# Redesigning a nanobody against a DSBA-like protein

Our target is a DSBA-like thioredoxin domain-containing protein from Naviculales.

Here is its sequence: MTKQSWKIFWDLQCPFAKKNWERFPEIKKRFADQFDFSVYLTSLAFHPQAFPGQCAAKLIENFKGTDARFKFIDACYANQERYTNKALGDARMSEIDSVFCDIAKEAGILDEKFNEDFFLANVHDWTEVVKPAYEEHKIAMGYGVFGTPKHVIEDKLVLGTESSWGPDEWASIIDRLKSQ

And here is our starting nanobody, numbered sequentially along the chain: DVQLVESGGGLVNPGGSLRLSCAASGRTSDIRVMGWFRQAPGKEREFVVAIFRGGLTYDAVSLEGRFTISRDNAKNTVYLQINSLRPEDTAVYYCASLVGVGRRGIDDPNEYDYWGQGTLVTVSS

Co-folded model of the target and the binder:
């Protein structure tokens, strides 16, 4: 018996993605026995700091695993004000990278080897970080995701959703989708 | 499946150097990371160094840069250069490969999918 797929697409700078992230623990708890959840990061063109954050998440995932990636995503949304267009619009890329590195450090992700210097030296590695982060963005484009949050269930983009929905609102939609 | 075969182990004097090899065969195109671990008598397997497909490397801090990983993609082989050998480096050295992304980091031996049989390095005291 195979659980159904539920892909969720977030932009780290999106305030509506943050609202969906706030509800996600409840949603996941309610539906985990029916669905395999996957979280994809994407970057809207008007959110210039989102892609550097997406690269930071990929670096963390590659070396520290998926648990650390989710810890980092959580820490990013809890600190979203630190990397807005207002906060960092004139910043150099290295300054943007330092903000995400600081967030990872505060979240307890860094250690003696996976430290600030290692993070900053490697967060833009093309082969292991940037290209794979961009492939995640291409998955979003393939589903027609041009805003966040978006939800793709069994390869179908779910329309007409609200970022604030919790388990009860989602239960109605899930019941309708199961009729197929 | 992936098969890994280590070679190059042996007896060496303190301060010496040794180069280990790990030849990979089978479904090698799926390998994301190749790593070296070691196990001294009575100890748990410990992480030494790893290399990603694109060449990015990651080593254990406790080894003080004495261990260098490299690879020859044409031969599907990774090498471990061990310099300034010490008696405490005496161990069985294992090559391992990791195909996917697990829940934990690449320094955790439980994350690796395929293992070689090991090659013994003995540093005389």
């Amino acid at each position: 018996m195979t659980k159904q797929s539920w892909k969720i697409f977030w932009d780290l700078q999106c305030p509506f993605a943050k609202k969906n992230w706030e509800r996600f623990p409840e949603i996941k708890k309610r539906f985990a026995d029916q669905f395999d959840f996957s979280v994809y990061l994407t970057s809207l063109a008007f959110h210039p700091q989102a892609f550097p954050g997406q690269c930071a998440a990929k670096l963390i995932e590659n070396f520290k695993g998926t648990d650390a990636r989710f810890k980092f995503i959580d820490a990013c949304y809890a600190n979203q004000e630190r990397y807005t267009n207002k906060a960092l619009g004139d910043a150099r890329m290295s300054e943007i990278d330092s903000v995400f590195c600081d967030i990872a450090k505060e979240a307890g992700i860094l250690d003696e080897k996976f430290n600030e210097d290692f993070f900053l030296a490697n967060v833009h590695d093309w082969t292991e970080v940037v290209k794979p982060a961009y492939e995640e963005h291409k998955i979003a484009m393939g589903y027609g995701v041009f805003g966040t949050p978006k939800h793709v269930i069994e390869d179908k983009l779910v329309l007409g959703t609200e970022s604030s929905w919790g388990p009860d609102e989602w239960a109605s939609i899930i019941d309708r989708l199961k009729s197929q | 499946d992936v098969q890994l075969v280590e070679s190059g182990g042996g007896l060496v004097n303190p301060g010496g150097s040794l180069r280990l090899s790990c030849a990979a065969s089978g479904r090698t195109s799926d390998i994301r990371v190749m790593g070296w671990f070691r196990q001294a008598p009575g100890k748990e397997r410990e992480f030494v160094v790893a290399i990603f497909r694109g060449g990015l490397t990651y080593d254990a801090v406790s080894l003080e840069g004495r261990f260098t990983i490299s690879r020859d993609n044409a031969k599907n082989t990774v090498y471990l250069q061990i310099n300034s050998l010490r008696p405490e480096d005496t161990a069985v050295y294992y090559c391992a490969s990791l195909v996917g992304v697990g829940r934990r980091g690449i320094d955790d031996p439980n994350e690796y999918d395929y293992w070689g049989q090991g090659t013994l390095v003995t540093v005389s005291s």

Every structure and verdict that follows comes from computed predictions, not from measurements.

## Candidate 1

We begin with Phe52 to Gln, Tyr58 to Phe, Val101 to Arg and Gly102 to Thr. In the binder's CDR2 loop, both original rings touch target Phe63. In CDR3, Val101 meets target Glu61, and Gly102 shares a backbone hydrogen bond with target Thr66.

By the score, this is far inferior to the start, our first baseline. No reliable binding pose emerges, so we cannot assign blame.

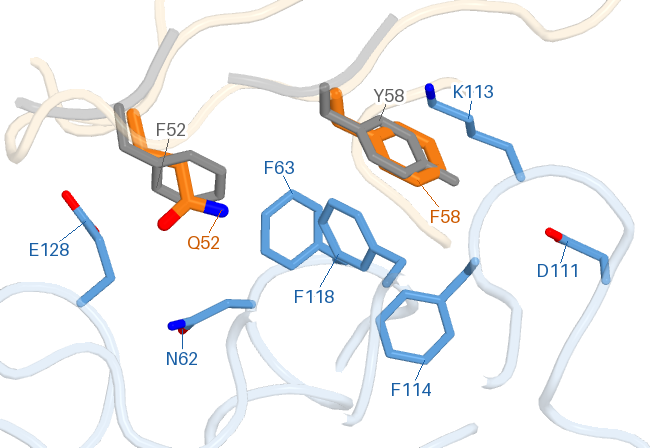
Tyr58 to Phe and Phe52 to Gln, with old side chains gray, new ones orange, and target residues including Phe63, Phe118 and Glu128 blue. The close-ups each come from a single predicted structure, whose polar contacts are dashed; the text counts only contacts that most of the models share.

## Candidate 2

Next come Asp59 to Ile and Val101 to Pro. The aspartate forms a salt bridge with target Lys113, while the valine rests against target Glu61.

The pair is expected to hurt. Both new residues only graze the target, and the lost contacts apparently outweigh gains elsewhere, including a salt bridge from binder Asp107 to Lys113.

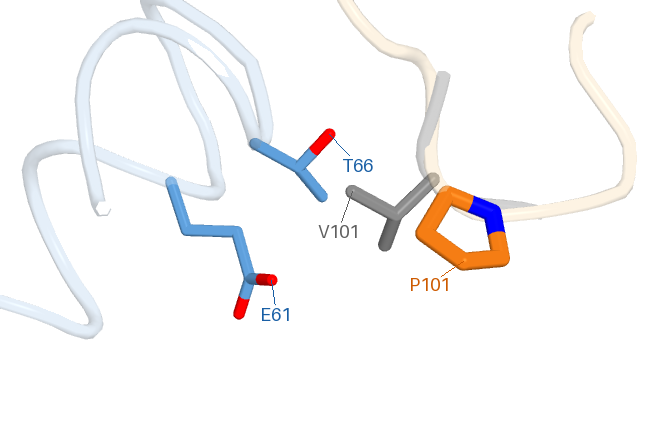
Val101 to Pro beside target Glu61 and Thr66.

## Candidate 3

Now take Gly54 to Asn and Arg103 to Tyr. The glycine's backbone hydrogen-bonds to target Glu128, and the arginine pairs with target Asp67.

This candidate is far inferior by the score and cannot be placed confidently. Tyrosine cannot supply the salt bridge, which may matter, though so may losing the glycine.

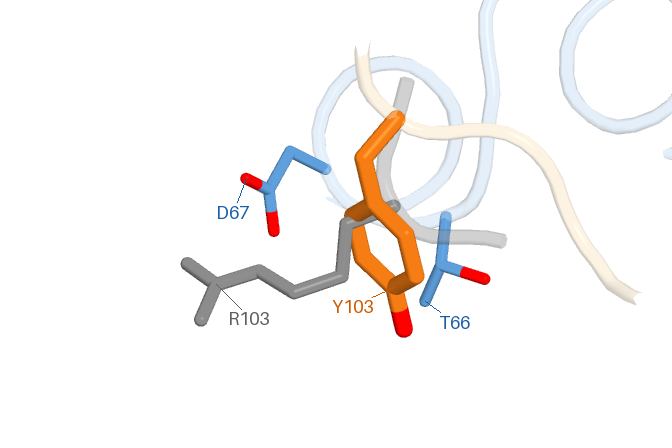
Arg103 to Tyr near target Thr66 and Asp67.

## Candidate 4

What about Leu56 to Thr with Asp59 to Leu? Leu56 lies against target Phe63 and Glu128, and Asp59 bridges to target Lys113.

These substitutions are expected to hurt. Thr56 finds a hydrogen bond to target Asp125, probably too little compensation for the lost packing and salt bridge.

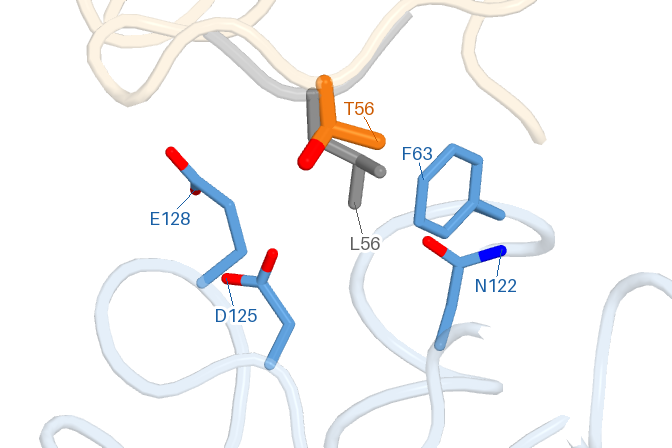
Leu56 to Thr among target Phe63, Asn122, Asp125 and Glu128.

## Candidate 5

Here we have Leu56 to His and Gly105 to Tyr. The leucine covers part of target Phe63, and the glycine bonds, backbone to backbone, with target Lys64.

The result is far inferior by the score, with no dependable pose. Perhaps a large ring at 105 obstructs the close approach of the backbones, but the polar histidine could also contribute.

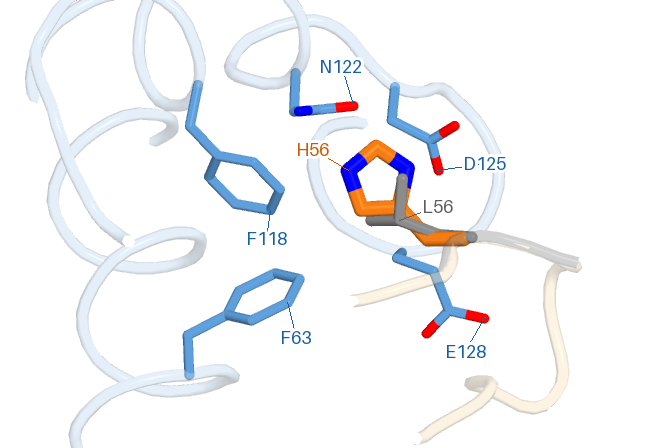
Leu56 to His, overlaid on the baseline pose, near target Phe63, Phe118 and Glu128.

## Candidate 6

These substitutions all fall in CDR2: Phe52 to Ile, Gly54 to Val, Thr57 to Asn and Asp59 to Tyr. On the target, Phe52 touches Asn62, Phe63 and Glu128, Gly54 bonds to Glu128, Thr57 brushes Phe118, and Asp59 pairs with Lys113.

Together they are expected to hurt badly. Without a trustworthy complex, the contacts cannot tell us why.

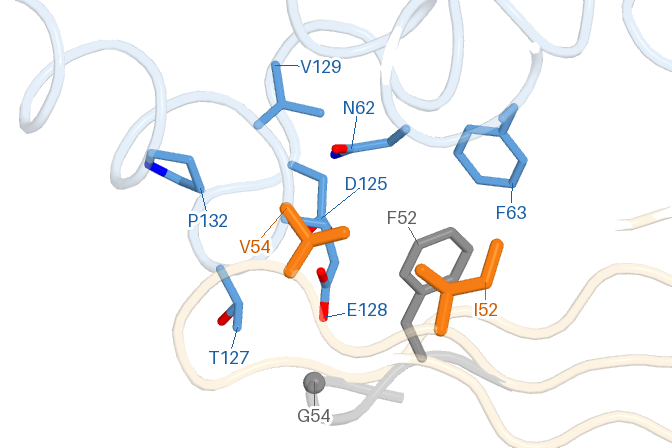
Phe52 to Ile and Gly54 to Val, overlaid on the baseline pose, near target Phe63, Thr127 and Glu128.

## Candidate 7

Consider Leu56 to Ile, Tyr58 to Leu, Asp59 to Glu and Ile106 to Val. Asp59 pairs with target Lys113, and the others surround target Phe63, with Tyr58 also reaching target Lys113, Phe114 and Phe118.

This candidate is superior by the score and becomes the baseline. Ile56 keeps the leucine's contacts and adds target Phe118, Asn122 and Asp125, while binder Phe47 now meets Lys113. Leu58 touches less than the tyrosine did, and Glu59 loses the salt bridge. Isoleucine's branching may fit this surface better, although the gain belongs to all four substitutions together.

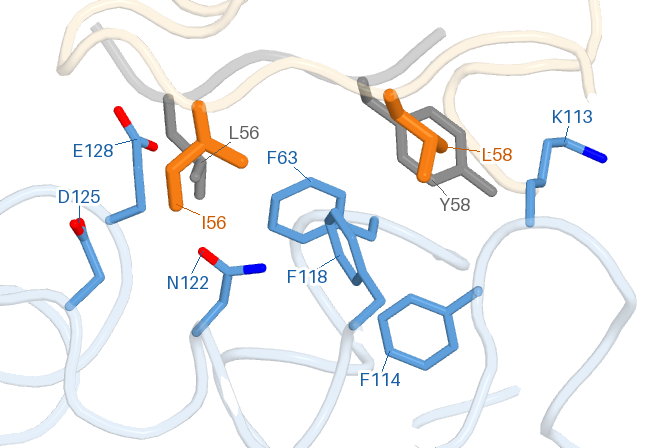
Leu56 to Ile and Tyr58 to Leu near target Phe63, Lys113, Phe118 and Asn122.

## Candidate 8

From there we try Phe52 to Leu and Glu59 to Leu. Phe52 now touches target Phe63 and Glu128 but has lost Asn62, and Glu59 only skims target Lys113.

The pair is expected to help, and both substitutions join the baseline. Leu52 recovers Asn62, binder Leu58 and Val106 settle against Phe63, and Leu58 also reaches target Phe114. Leu59 makes little contact, so a plausible, unproven reading is that the smaller residue at 52 lets its neighbours sit closer.

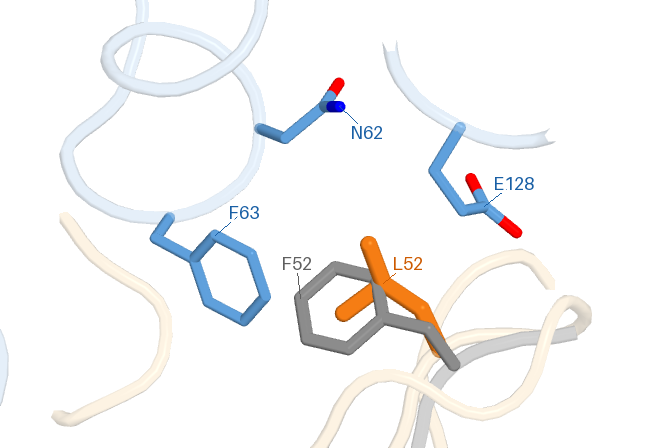
Phe52 to Leu against target Asn62, Phe63 and Glu128.

## Candidate 9

Now we combine Leu58 to Phe with Gly105 to Arg. Leu58 nestles among target Phe63, Phe114 and Phe118, while Gly105 holds the backbone of target Lys64.

By the score this is far inferior, and its placement is uncertain. Both substitutions add bulk, so crowding is a reasonable guess.

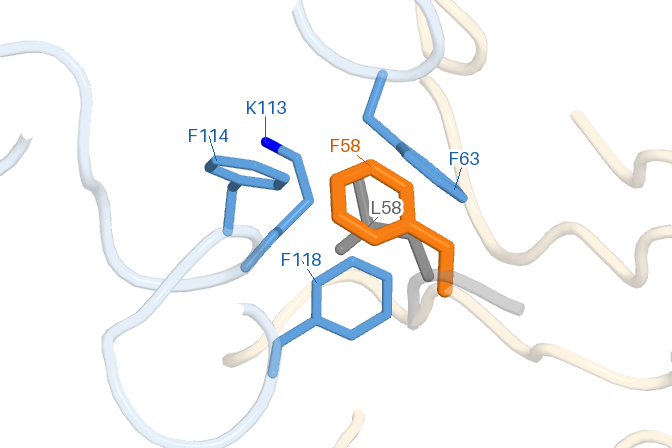
Leu58 to Phe among target Phe63, Lys113, Phe114 and Phe118.

## Candidate 10

Take Leu52 to Ile and Val101 to Lys. Leu52 contacts target Asn62, Phe63 and Glu128, and Val101 meets target Glu61.

This combination is expected to hurt. Lys101 gains a salt bridge with Glu61 but also approaches the like charge of target Lys58, and Ile52 loses Asn62. Repulsion or poorer packing could outweigh the new bridge.

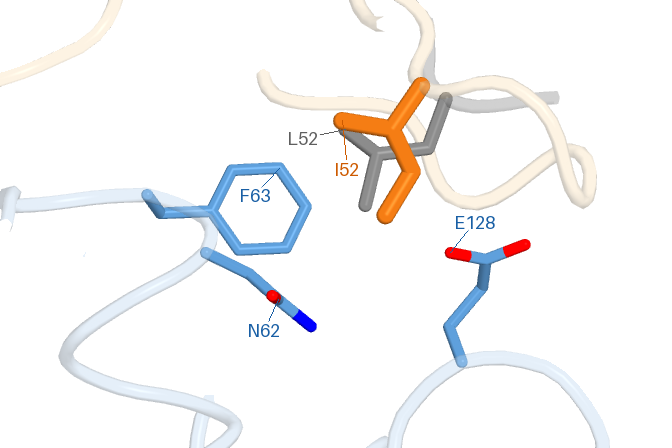
Leu52 to Ile beside target Asn62, Phe63 and Glu128.

## Candidate 11

Two glycines change here: Gly54 to Val and Gly102 to Ser. Their backbones bond to target Glu128 and Thr66, respectively.

The candidate is far inferior by the score. Yet both bonds survive, and Val54 adds contact with target Thr127, though binder Ile56 loses target Asn122. The contacts hardly explain so large a drop; backbone strain is one possibility.

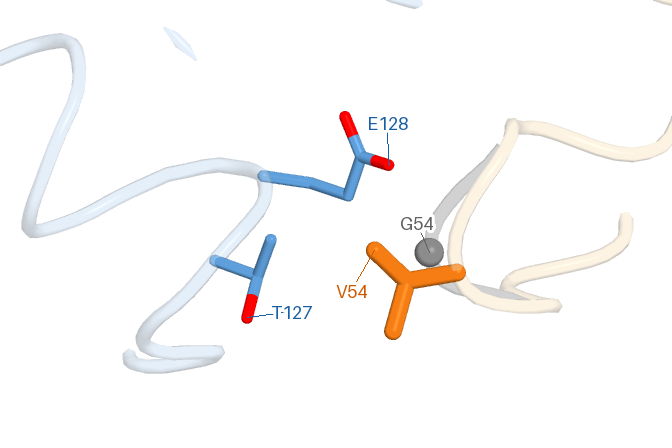
Gly54 to Val next to target Thr127 and Glu128.

## Candidate 12

Next are Arg32 to Lys, in CDR1, plus Gly102 to Ala, Arg104 to Val and Val106 to Thr. On the target, Arg32 bonds to the backbone of Asn62, Gly102 to that of Thr66 and Val106 to that of Phe63. Arg104 merely brushes target Lys64 and Gly65.

The score is essentially unchanged, so the baseline stays. Lys32 has no steady contact, but Ala102 keeps its bond and Thr106 adds one to the Phe63 backbone. Gains and losses may cancel.

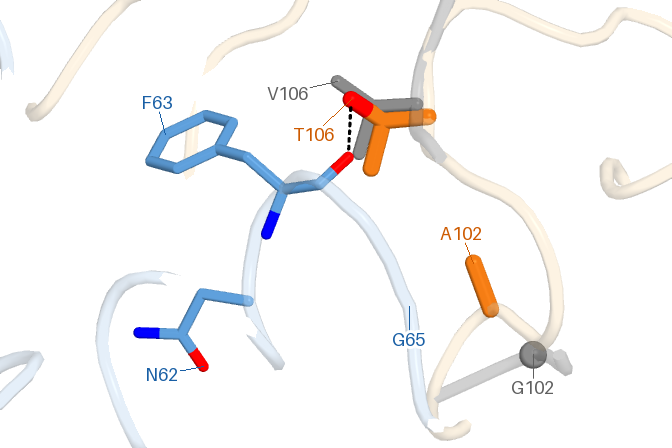
Val106 to Thr and Gly102 to Ala near target Asn62, Phe63 and Gly65.

## Candidate 13

Suppose we make Leu52 to Phe and Arg103 to Val. Leu52 sits against target Asn62, Phe63 and Glu128, while Arg103 lies along target Asp67 and pairs with its charge.

This is expected to hurt greatly. Val103 retains the backbone bonds but loses the packing and salt bridge, suggesting that the side chain matters. Binder Leu58 also loses target Phe114, possibly because of the larger ring at 52.

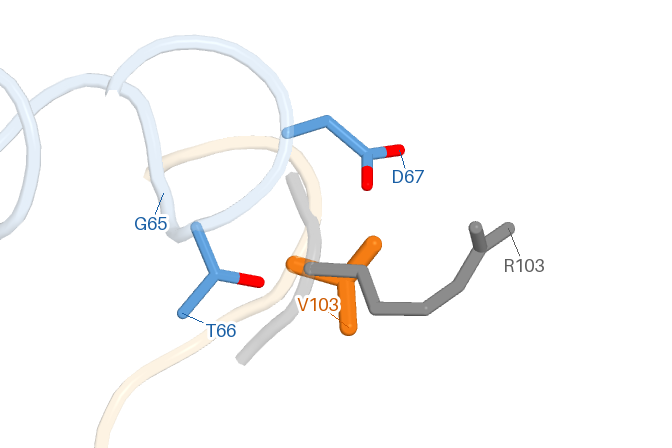
Arg103 to Val beside target Gly65, Thr66 and Asp67.

## Candidate 14

Leu52 to Phe, Ile56 to Leu and Leu59 to Asp restore starting residues, alongside Arg104 to Tyr. Leu52 and Ile56 flank target Phe63, while Leu59 and Arg104 scarcely reach the target.

The score marks this as far inferior. Tyr104 gains a backbone bond to target Gly65, but Leu56 loses target Phe118 and Asp125, binder Leu58 loses target Phe114, and Asp59 does not recover its salt bridge. Looser hydrophobic packing is the likely cost.

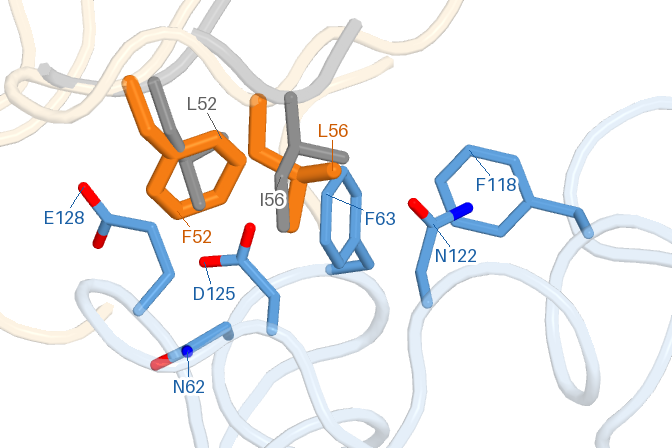
Ile56 to Leu and Leu52 to Phe near target Phe63, Phe118, Asp125 and Glu128.

## Candidate 15

Now Leu52 to Phe comes with Gly105 to Arg. The leucine touches target Phe63, and the glycine bonds to neighbouring Lys64.

The pair is expected to hurt severely, and no convincing pose appears. Other designs with Phe52 do dock in the predictions, so suspicion falls mainly on Arg105.

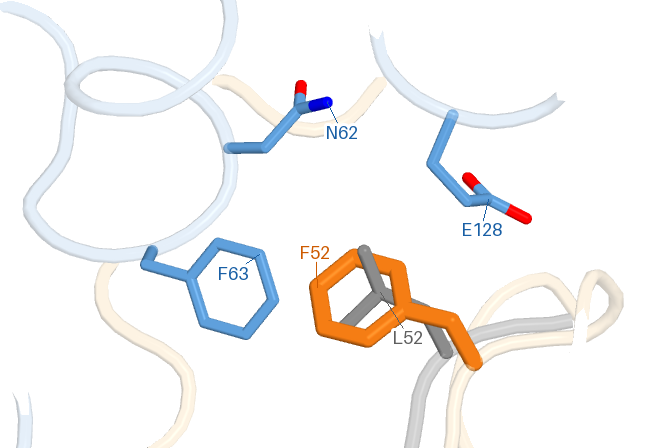
Leu52 to Phe with target Asn62, Phe63 and Glu128.

## Candidate 16

What happens with Gly54 to Arg and Leu58 to Tyr? Gly54 bonds to target Glu128, and Leu58 occupies the target's phenylalanine cluster.

This one is far inferior by the score. Arg54 keeps the backbone bond and touches target Thr127, without forming a salt bridge to Glu128. Tyr58 has the same partners as the leucine, so the contacts leave the drop unexplained.

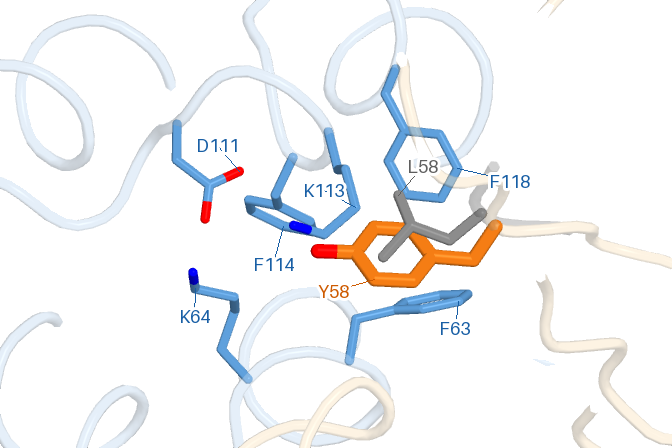
Leu58 to Tyr among target Phe63, Lys113, Phe114 and Phe118.

## Candidate 17

We turn to Arg53 to Ser and Ile56 to Arg. Arg53 lightly touches target Glu128, whereas Ile56 spans target Phe63, Phe118, Asn122, Asp125 and Glu128.

These are expected to hurt a great deal, leaving no credible pose. Despite the nearby acids, a long charged side chain probably suits this partly aromatic site poorly.

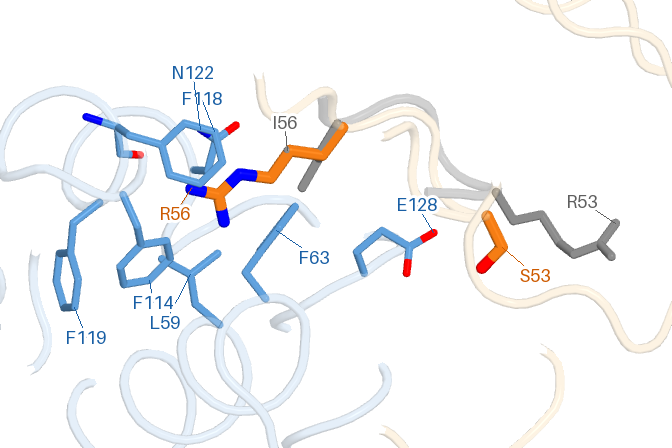
Ile56 to Arg and Arg53 to Ser, overlaid on the baseline pose, near target Phe63, Phe118 and Glu128.

## Candidate 18

Consider Leu58 to Val and Val106 to Ile. Both existing residues touch target Phe63, and Leu58 extends to target Phe114.

By the score, the candidate is inferior. Ile106 keeps its contacts, but Val58 loses Phe114 and binder Leu52 loses target Asn62. Valine may simply be too short at 58.

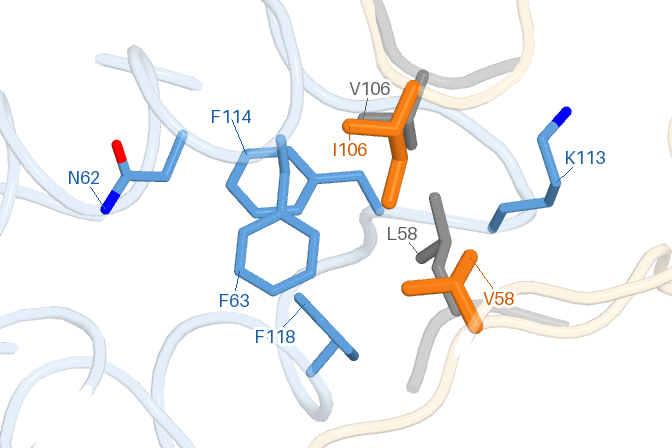
Leu58 to Val and Val106 to Ile near target Asn62, Phe63, Phe114 and Phe118.

## What this target wants

The best design is candidate 8, far superior to the start by the score. It carries Phe52 to Leu, Leu56 to Ile, Tyr58 to Leu, Asp59 to Leu and Ile106 to Val.

Here is its sequence: DVQLVESGGGLVNPGGSLRLSCAASGRTSDIRVMGWFRQAPGKEREFVVAILRGGITLLAVSLEGRFTISRDNAKNTVYLQINSLRPEDTAVYYCASLVGVGRRGVDDPNEYDYWGQGTLVTVSS

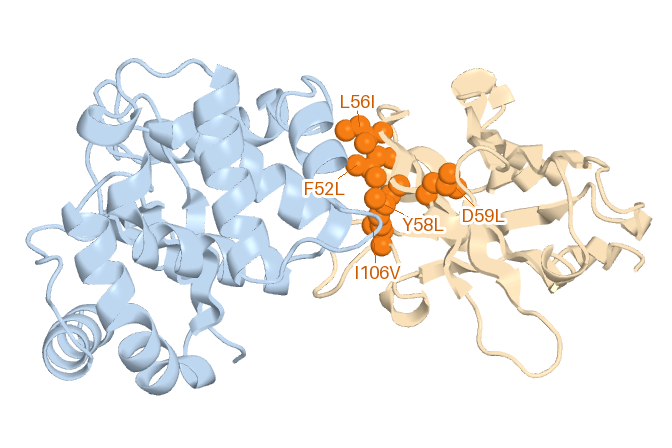
The final complex, with the target pale blue, the binder pale orange and side chains that differ from the start as orange spheres.

Because substitutions always came in groups, our lessons are inferences. The predictions favor medium-sized aliphatic side chains around target Phe63, Phe114 and Phe118: binder Leu52, Ile56 and Leu58, supported by Val106. In CDR3, they favor backbone hydrogen bonds along target Phe63 through Asp67, with binder Arg103 supplying a salt bridge to Asp67. Binder position 59 needs no acid, and Ala102 and Thr106 appear tolerable.

The predictions also favor keeping binder Gly54 and Gly105, since every candidate replacing either is far inferior by the score. They argue against putting rings back at 52 or 58, placing polar or charged residues at 56, and giving up the arginine at 103.